# A nanobody against an HPr family phosphocarrier protein

The target is an HPr family phosphocarrier protein from Ligaoa zhengdingensis.

Target sequence: MKQKSIVLEAPCDIYNSRARDLHYAIQESGGEVFIEKLSSHKSCRGTHLLPILSLGIEKGDQIRLSTSDGHTDLPDLVRVLYQ

Starting nanobody, numbered sequentially along the chain: QVQLVESGGGLVQAGDSLRLSCAASGRSTSDYATAWFRQAPGKEREFVAAIGGNGEFKYYADSVRGRFTISKDNAKNTVNLRMNSLKSEDTAIYYCAALEGTPGLINIDDEDYKYWGQGTQVTVSS

The predicted pose of the binder on its target:
Amino acid sequence: MKQKSIVLEAPCDIYNSRARDLHYAIQESGGEVFIEKLSSHKSCRGTHLLPILSLGIEKGDQIRLSTSDGHTDLPDLVRVLYQ
Amino acid sequence: QVQLVESGGGLVQAGDSLRLSCAASGRSTSDYATAWFRQAPGKEREFVAAIGGNGEFKYYADSVRGRFTISKDNAKNTVNLRMNSLKSEDTAIYYCAALEGTPGLINIDDEDYKYWGQGTQVTVSS
Repeated sequence: MKQKSIVLEAPCDIYNSRARDLHYAIQESGGEVFIEKLSSHKSCRGTHLLPILSLGIEKGDQIRLSTSDGHTDLPDLVRVLYQ
Repeated sequence: QVQLVESGGGLVQAGDSLRLSCAASGRSTSDYATAWFRQAPGKEREFVAAIGGNGEFKYYADSVRGRFTISKDNAKNTVNLRMNSLKSEDTAIYYCAALEGTPGLINIDDEDYKYWGQGTQVTVSS
């Protein structure tokens, strides 16, 4: 089964309100989205806020978002990080 | 419309280096994320490496990280893939692909890429 993925450099620290914004965008999409911090190989589901915070993503870190749901627009989800 | 032409493939021995080039025409590579994919006989096409439109963000598949280097030459409107320490497992047709992109973001799935070259063969003999 083919999984869709994007990789990006975090444009900001993903902590506090930024983590919450990403979490809510993923929830609103209805898709199952995984977030991975590449340097640490830690990953989590984006449907839960505390795991996202635990990734410890700082500006410039490379992260991967992935989904097996072909309807989820991954680039659109991360727009909340570029405010 | 952008057209992509790969060059630099060939037959080499394991341990050798090779440099692939992807020449773009029609529009500047700064408007596109550019990726290399490869397909070995009997296998699915797989992501190798990509570089963002601004040339700063680069991402590599695990199987090539540390051995391959992707770079962009804006003056020549080309994207290059330097392949060091080649292995027989690197034998494949290498394809250059492009997609209008957001700086700092790279798509991994080949189905997301709009523009494709016709490929260049790399054969690594042991």

All structures and binding effects described here are computed, not measured, and reflect a structure prediction model's assessment of the interface.

## CDR3 along the target's N-terminal strand

The first mutant is Gly104Tyr, in the nanobody's CDR3, where the glycine makes a backbone-to-backbone hydrogen bond with the target's Glu9. It is predicted to bind far better and becomes the best design so far. The hydrogen bond is gone, but the new ring lies against Tyr82, on a target helix. Contact between two aromatic side chains probably buries surface that glycine cannot reach, more than repaying the lost bond.

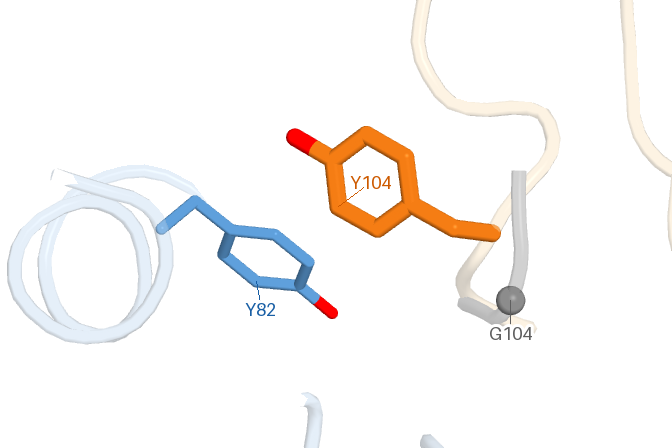
Gly104Tyr beside the target's Tyr82, with the old residue in gray, the new one in orange and target residues in blue. The close-ups each come from a single predicted structure, whose polar contacts are dashed; the text follows the consensus of the predictions, so the two can differ.

Further along CDR3 comes Asp109Asn. The aspartate forms a salt bridge with the target's Lys2 and rests against its Lys4. Predicted binding is improved, and this edit is carried forward too. Asparagine gives up the salt bridge, stays against Lys4 and hydrogen-bonds to the target backbone at Gln3 and Ser5. An amide can donate hydrogen bonds as well as accept them, which may suit an exposed stretch of backbone better than a carboxylate does.

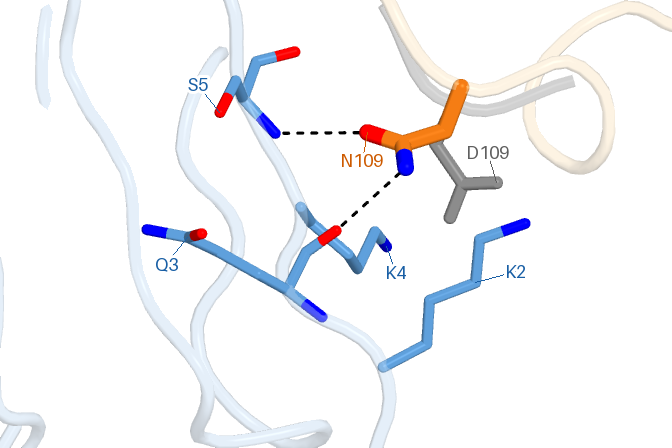
Asp109Asn with the target's Lys2, Gln3, Lys4 and Ser5.

Ile106Val shortens a CDR3 residue whose backbone is hydrogen-bonded to that of the target's Val7. Computed binding goes down sharply, so isoleucine stays. Valine keeps the backbone bond, while elsewhere the nanobody's Glu111 loses a salt bridge to the target's Lys2. These contacts do not readily explain so large a drop. Perhaps isoleucine's particular shape helps hold the loop in place.

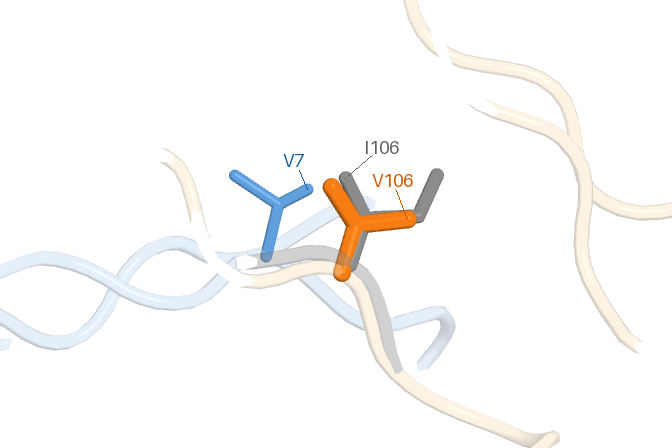
Ile106Val next to the target's Val7.

Tyr104Ser replaces the ring that lies against the target's Tyr82 with a small polar side chain. The mutant is predicted to bind far worse than the best design so far. Serine only grazes the target's Leu8, Glu9 and Tyr82, which suggests that a hydroxyl is of little use here without the ring that carries it.

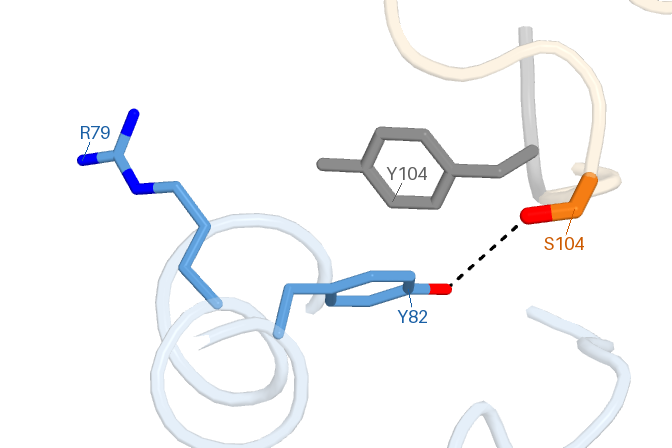
Tyr104Ser with the target's Arg79 and Tyr82.

Next door, the nanobody's Leu105 nestles against Ile6 on the target's strand and Pro75 on a helix. Leu105Pro is predicted to destabilize the complex severely. The model cannot place this mutant reliably, so there are no new contacts to read. Proline has less reach than leucine and restricts the backbone, and either could upset the fit of the loop.

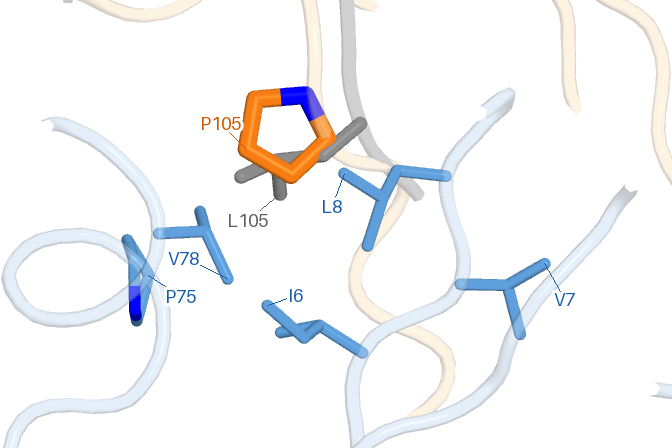
Leu105Pro among the target's Ile6, Val7, Leu8, Pro75 and Val78.

Glu111Gly removes the CDR3 side chain that forms a salt bridge with the target's Lys2. Predicted binding is essentially unchanged, and the edit is not adopted. Glycine makes no lasting contact with the target, so this salt bridge looks dispensable, perhaps because it is exposed to water and the nanobody's Asp110 can pair with the same lysine. Its loss is therefore an unlikely explanation for the Ile106Val result.

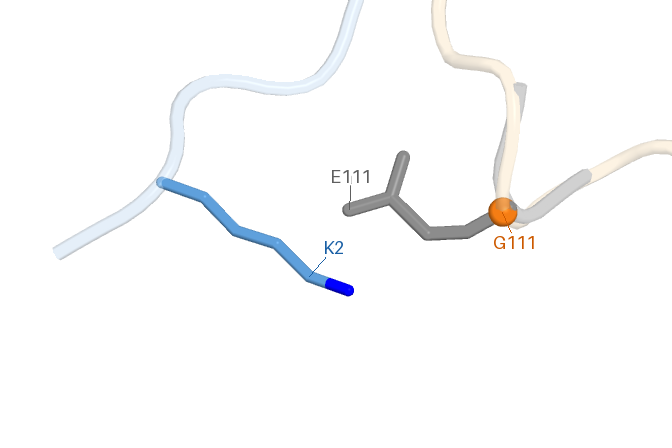
Glu111Gly and the target's Lys2.

With Leu105Met, the leucine touching the target's Ile6 and Pro75 gives way to another hydrophobic residue of similar size. This is expected to reduce affinity greatly, and leucine is retained. Methionine touches the same target residues, so the contacts alone do not account for the difference. The site may want leucine's compact, branched shape, which a longer and more flexible chain would match poorly.

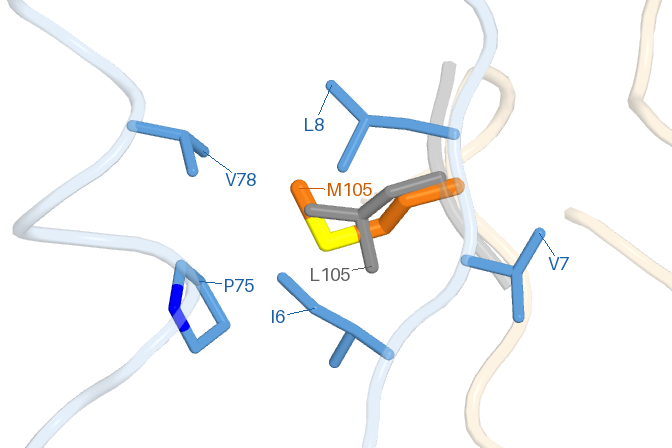
Leu105Met among the target's Ile6, Val7, Leu8, Pro75 and Val78.

## CDR2 and the surface around the target's Val7

Phe57Leu/Asn107Phe changes two loops at once. Phe57, in CDR2, covers the target's Val7, Leu8, Glu9 and Gln62, while Asn107, in CDR3, only brushes its Ser5, Ile6 and Pro75. Computed binding stays about level, and neither edit is kept. Leu57 holds on to Val7, Leu8 and Gln62 but not Glu9, and Phe107 settles against Ile6 and Pro75. The nanobody's Leu105 shifts from the target's Ile6 to Leu8, and its Ile106 now leans on Val7. The edits could each be neutral, or a gain from one could mask a loss from the other.

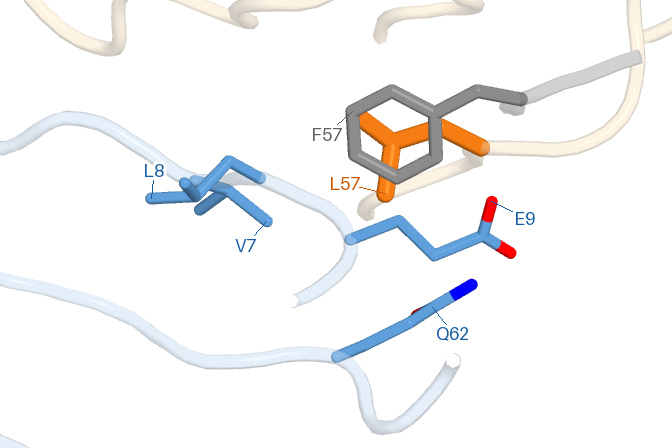
The Phe57Leu edit with the target's Val7, Leu8, Glu9 and Gln62.

Phe57Arg puts a positive charge in place of the ring that spans the target's Val7, Leu8, Glu9 and Gln62. The mutant is predicted to bind much worse, and no dependable binding arrangement emerges. Although Glu9 offers a possible charge partner, Val7 and Leu8 are nonpolar, and burying a guanidinium group against them is probably costly.

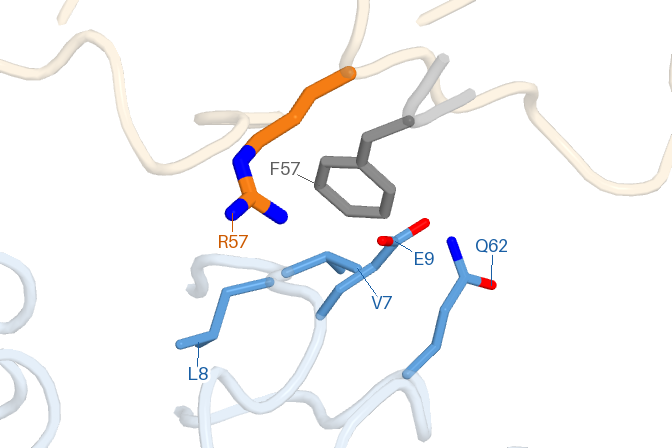
Phe57Arg with the target's Val7, Leu8, Glu9 and Gln62.

Phe57Tyr/Ile108Ser adds a hydroxyl to that same ring and also changes CDR3's Ile108, which shares a backbone hydrogen bond with the target's Ser5 and lies against Ser5 and Val7. Predicted binding is greatly reduced, leaving the best design so far in place. Again the position of the nanobody is uncertain. Both edits bring polar groups to the surface around Val7 and serine also removes bulk, but the effect cannot be assigned to either one.

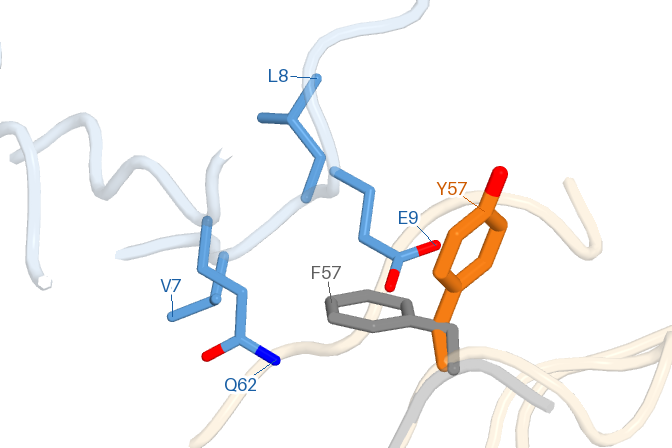
The Phe57Tyr edit, with the mutant laid onto the earlier design's pose, beside the target's Val7, Leu8, Glu9 and Gln62.

Ile108Gly, made alone, strips away the side chain that lies over the target's Ser5 and Val7. It is predicted to destabilize the complex badly, and the model finds no convincing way to seat the nanobody. Glycine could in principle still make the backbone bond to Ser5, but it offers no hydrophobic cover and loosens the loop. Lost bulk at this position might likewise have been enough to undo the preceding mutant.

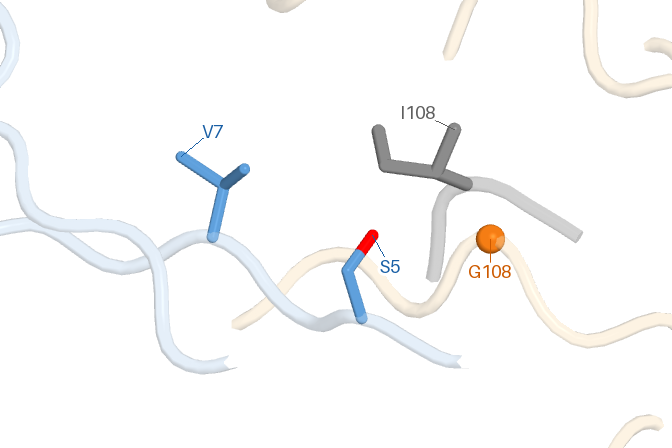
Ile108Gly with the target's Ser5 and Val7.

## The middle of CDR3 and its neighbors

Leu105Phe/Ile106Leu alters adjacent nanobody residues, the first in contact with the target's Ile6 and Pro75, the second paired through its backbone with Val7. Computed binding falls steeply, and the pair is dropped. Phe105 reaches the target's Leu8 as well as Ile6 and Pro75, and Leu106 keeps the backbone bond. However, the nanobody's Ile108 comes off Val7, and its Glu111 parts from Lys2. A bulkier ring or the altered branching at 106 may displace the loop, but the two cannot be separated here.

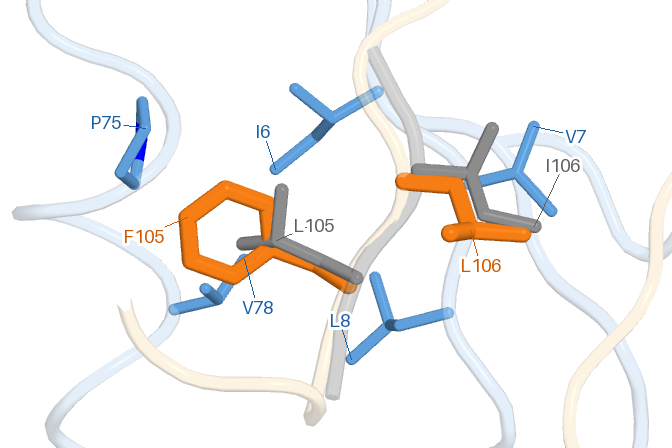
Leu105Phe/Ile106Leu among the target's Ile6, Val7, Leu8, Pro75 and Val78.

Lys58Leu/Ile106Leu combines the same edit opposite the target's Val7 with one in CDR2, where Lys58 makes a backbone hydrogen bond to the target's Gln62. This mutant is expected to reduce affinity by a wide margin. Leu58 hardly meets Gln62, while Leu106 remains bonded to Val7. The nanobody's Asn107 gains contact with the target's Ile6, but its Asn109 loses the hydrogen bonds to the backbone of Gln3 and Ser5. Leu106 is common to both of these double mutants, which, together with the valine result, casts suspicion on replacing Ile106. It is not tested alone, though, and Leu58 may contribute.

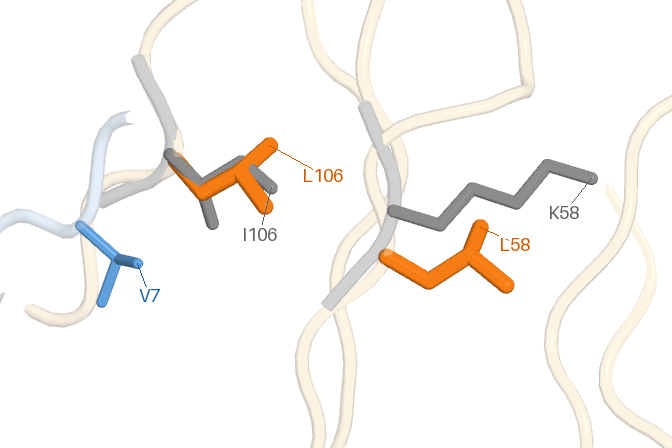
Lys58Leu/Ile106Leu, shown near the target's Val7.

Leu99Ala/Ile108Leu lies entirely within CDR3. Leu99 has no persistent contact with the target, whereas Ile108 is backbone-bonded to the target's Ser5 and covers Ser5 and Val7. The pair is predicted to bind better, and both edits enter the best design so far. Ala99 also stays clear of the target, and Leu108 has the same partners as isoleucine, so the contacts do not reveal the source of the gain. Leucine may fit the strand more snugly, or alanine may let the loop settle differently.

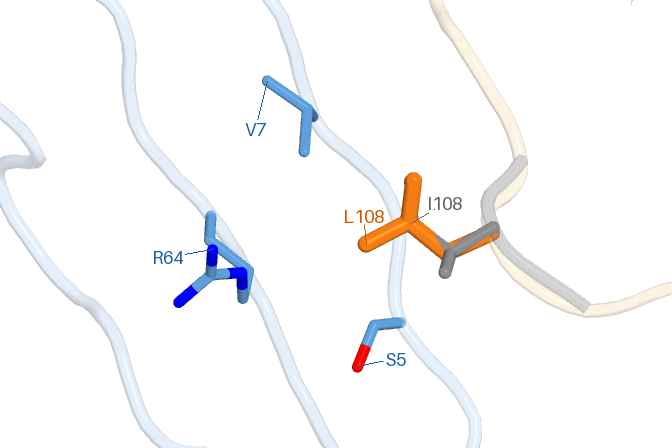
The Ile108Leu edit with the target's Ser5, Val7 and Arg64.

## Opposite the target's Tyr82

On this new background, Tyr104Asn swaps the ring resting on the target's Tyr82 for a short amide. Predicted binding is reduced. Asparagine no longer reaches Tyr82 and only skims the target's Val7, Leu8 and Glu9, and the nanobody's Lys58 loses its backbone hydrogen bond to Gln62. As with serine, a small polar group seems unable to bridge the gap to the helix.

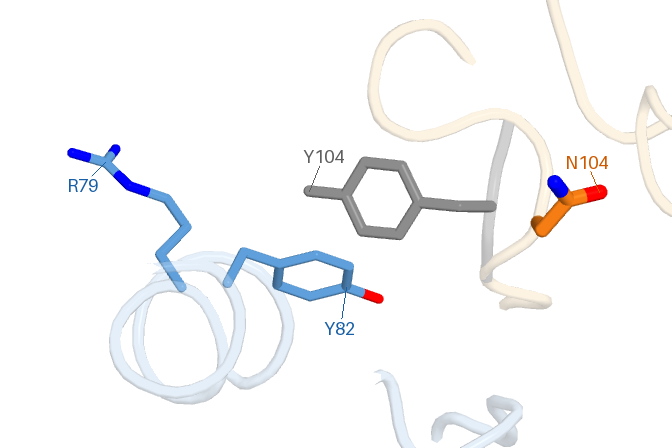
Tyr104Asn with the target's Arg79 and Tyr82.

Tyr104Leu offers the target's Tyr82 an aliphatic partner in place of the aromatic one. This mutant is predicted to bind worse, so tyrosine remains. Leucine does lie against Tyr82, but the nanobody's Lys58 and Glu111 lose their links to the target's Gln62 and Lys2, respectively. Hydrophobic contact alone appears insufficient, and the length and flat face of tyrosine may reach the helix without disturbing the rest of the interface.

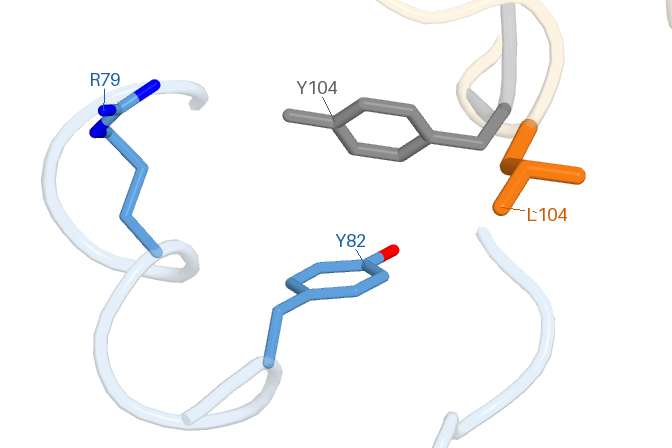
Tyr104Leu with the target's Arg79 and Tyr82.

## What this target wants from a binder

The best design overall carries Leu99Ala/Gly104Tyr/Ile108Leu/Asp109Asn. It is predicted to bind far better than the starting nanobody, and its interface is modelled with confidence.

Final sequence: QVQLVESGGGLVQAGDSLRLSCAASGRSTSDYATAWFRQAPGKEREFVAAIGGNGEFKYYADSVRGRFTISKDNAKNTVNLRMNSLKSEDTAIYYCAAAEGTPYLINLNDEDYKYWGQGTQVTVSS

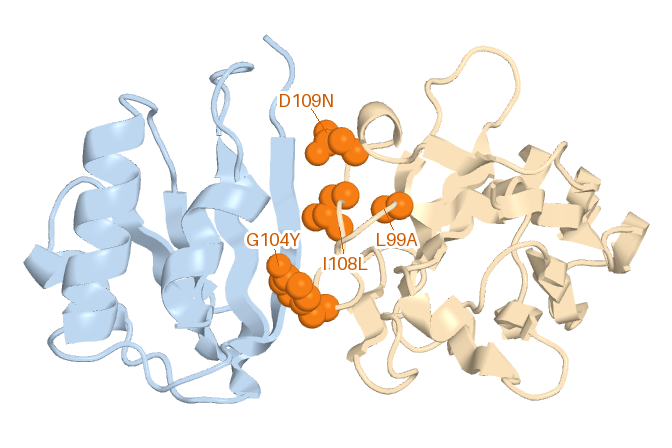
The whole final complex, with the target in pale blue, the nanobody in pale orange and the side chains that differ from the start as orange spheres.

The predictions favor a binder that pairs its backbone with the target's N-terminal strand, at Ser5 and Val7, and surrounds that pairing with well-fitted nonpolar side chains. In this nanobody, that means leucine at 105 against the target's Ile6 and Pro75, isoleucine at 106, and leucine or isoleucine at 108 over Ser5 and Val7. At 104, tyrosine is the preferred partner for the target's Tyr82, ahead of glycine, serine, asparagine and leucine.

From CDR2, the modelled complex favors a hydrophobic residue at 57 over the target's Val7 and Leu8. Phenylalanine serves, and leucine is tolerated at least alongside Phe107. The nanobody's Tyr59, never varied, touches the target's Val7 and Leu38 and hydrogen-bonds to Arg64.

Near the target's N-terminus, the predictions prefer a neutral amide at 109, bonded to the backbone of Gln3 and Ser5, over a carboxylate. The nanobody's Asp110 and Asp112 pair with the target's Lys2 and Lys4, respectively, but are untested, while the charge at 111 appears optional.

The predictions argue against arginine at 57, proline or methionine at 105, glycine at 108, and shortening or probably reshaping Ile106. At 105 and 106, even a conservative edit that keeps the same target partners can cost a great deal of predicted binding.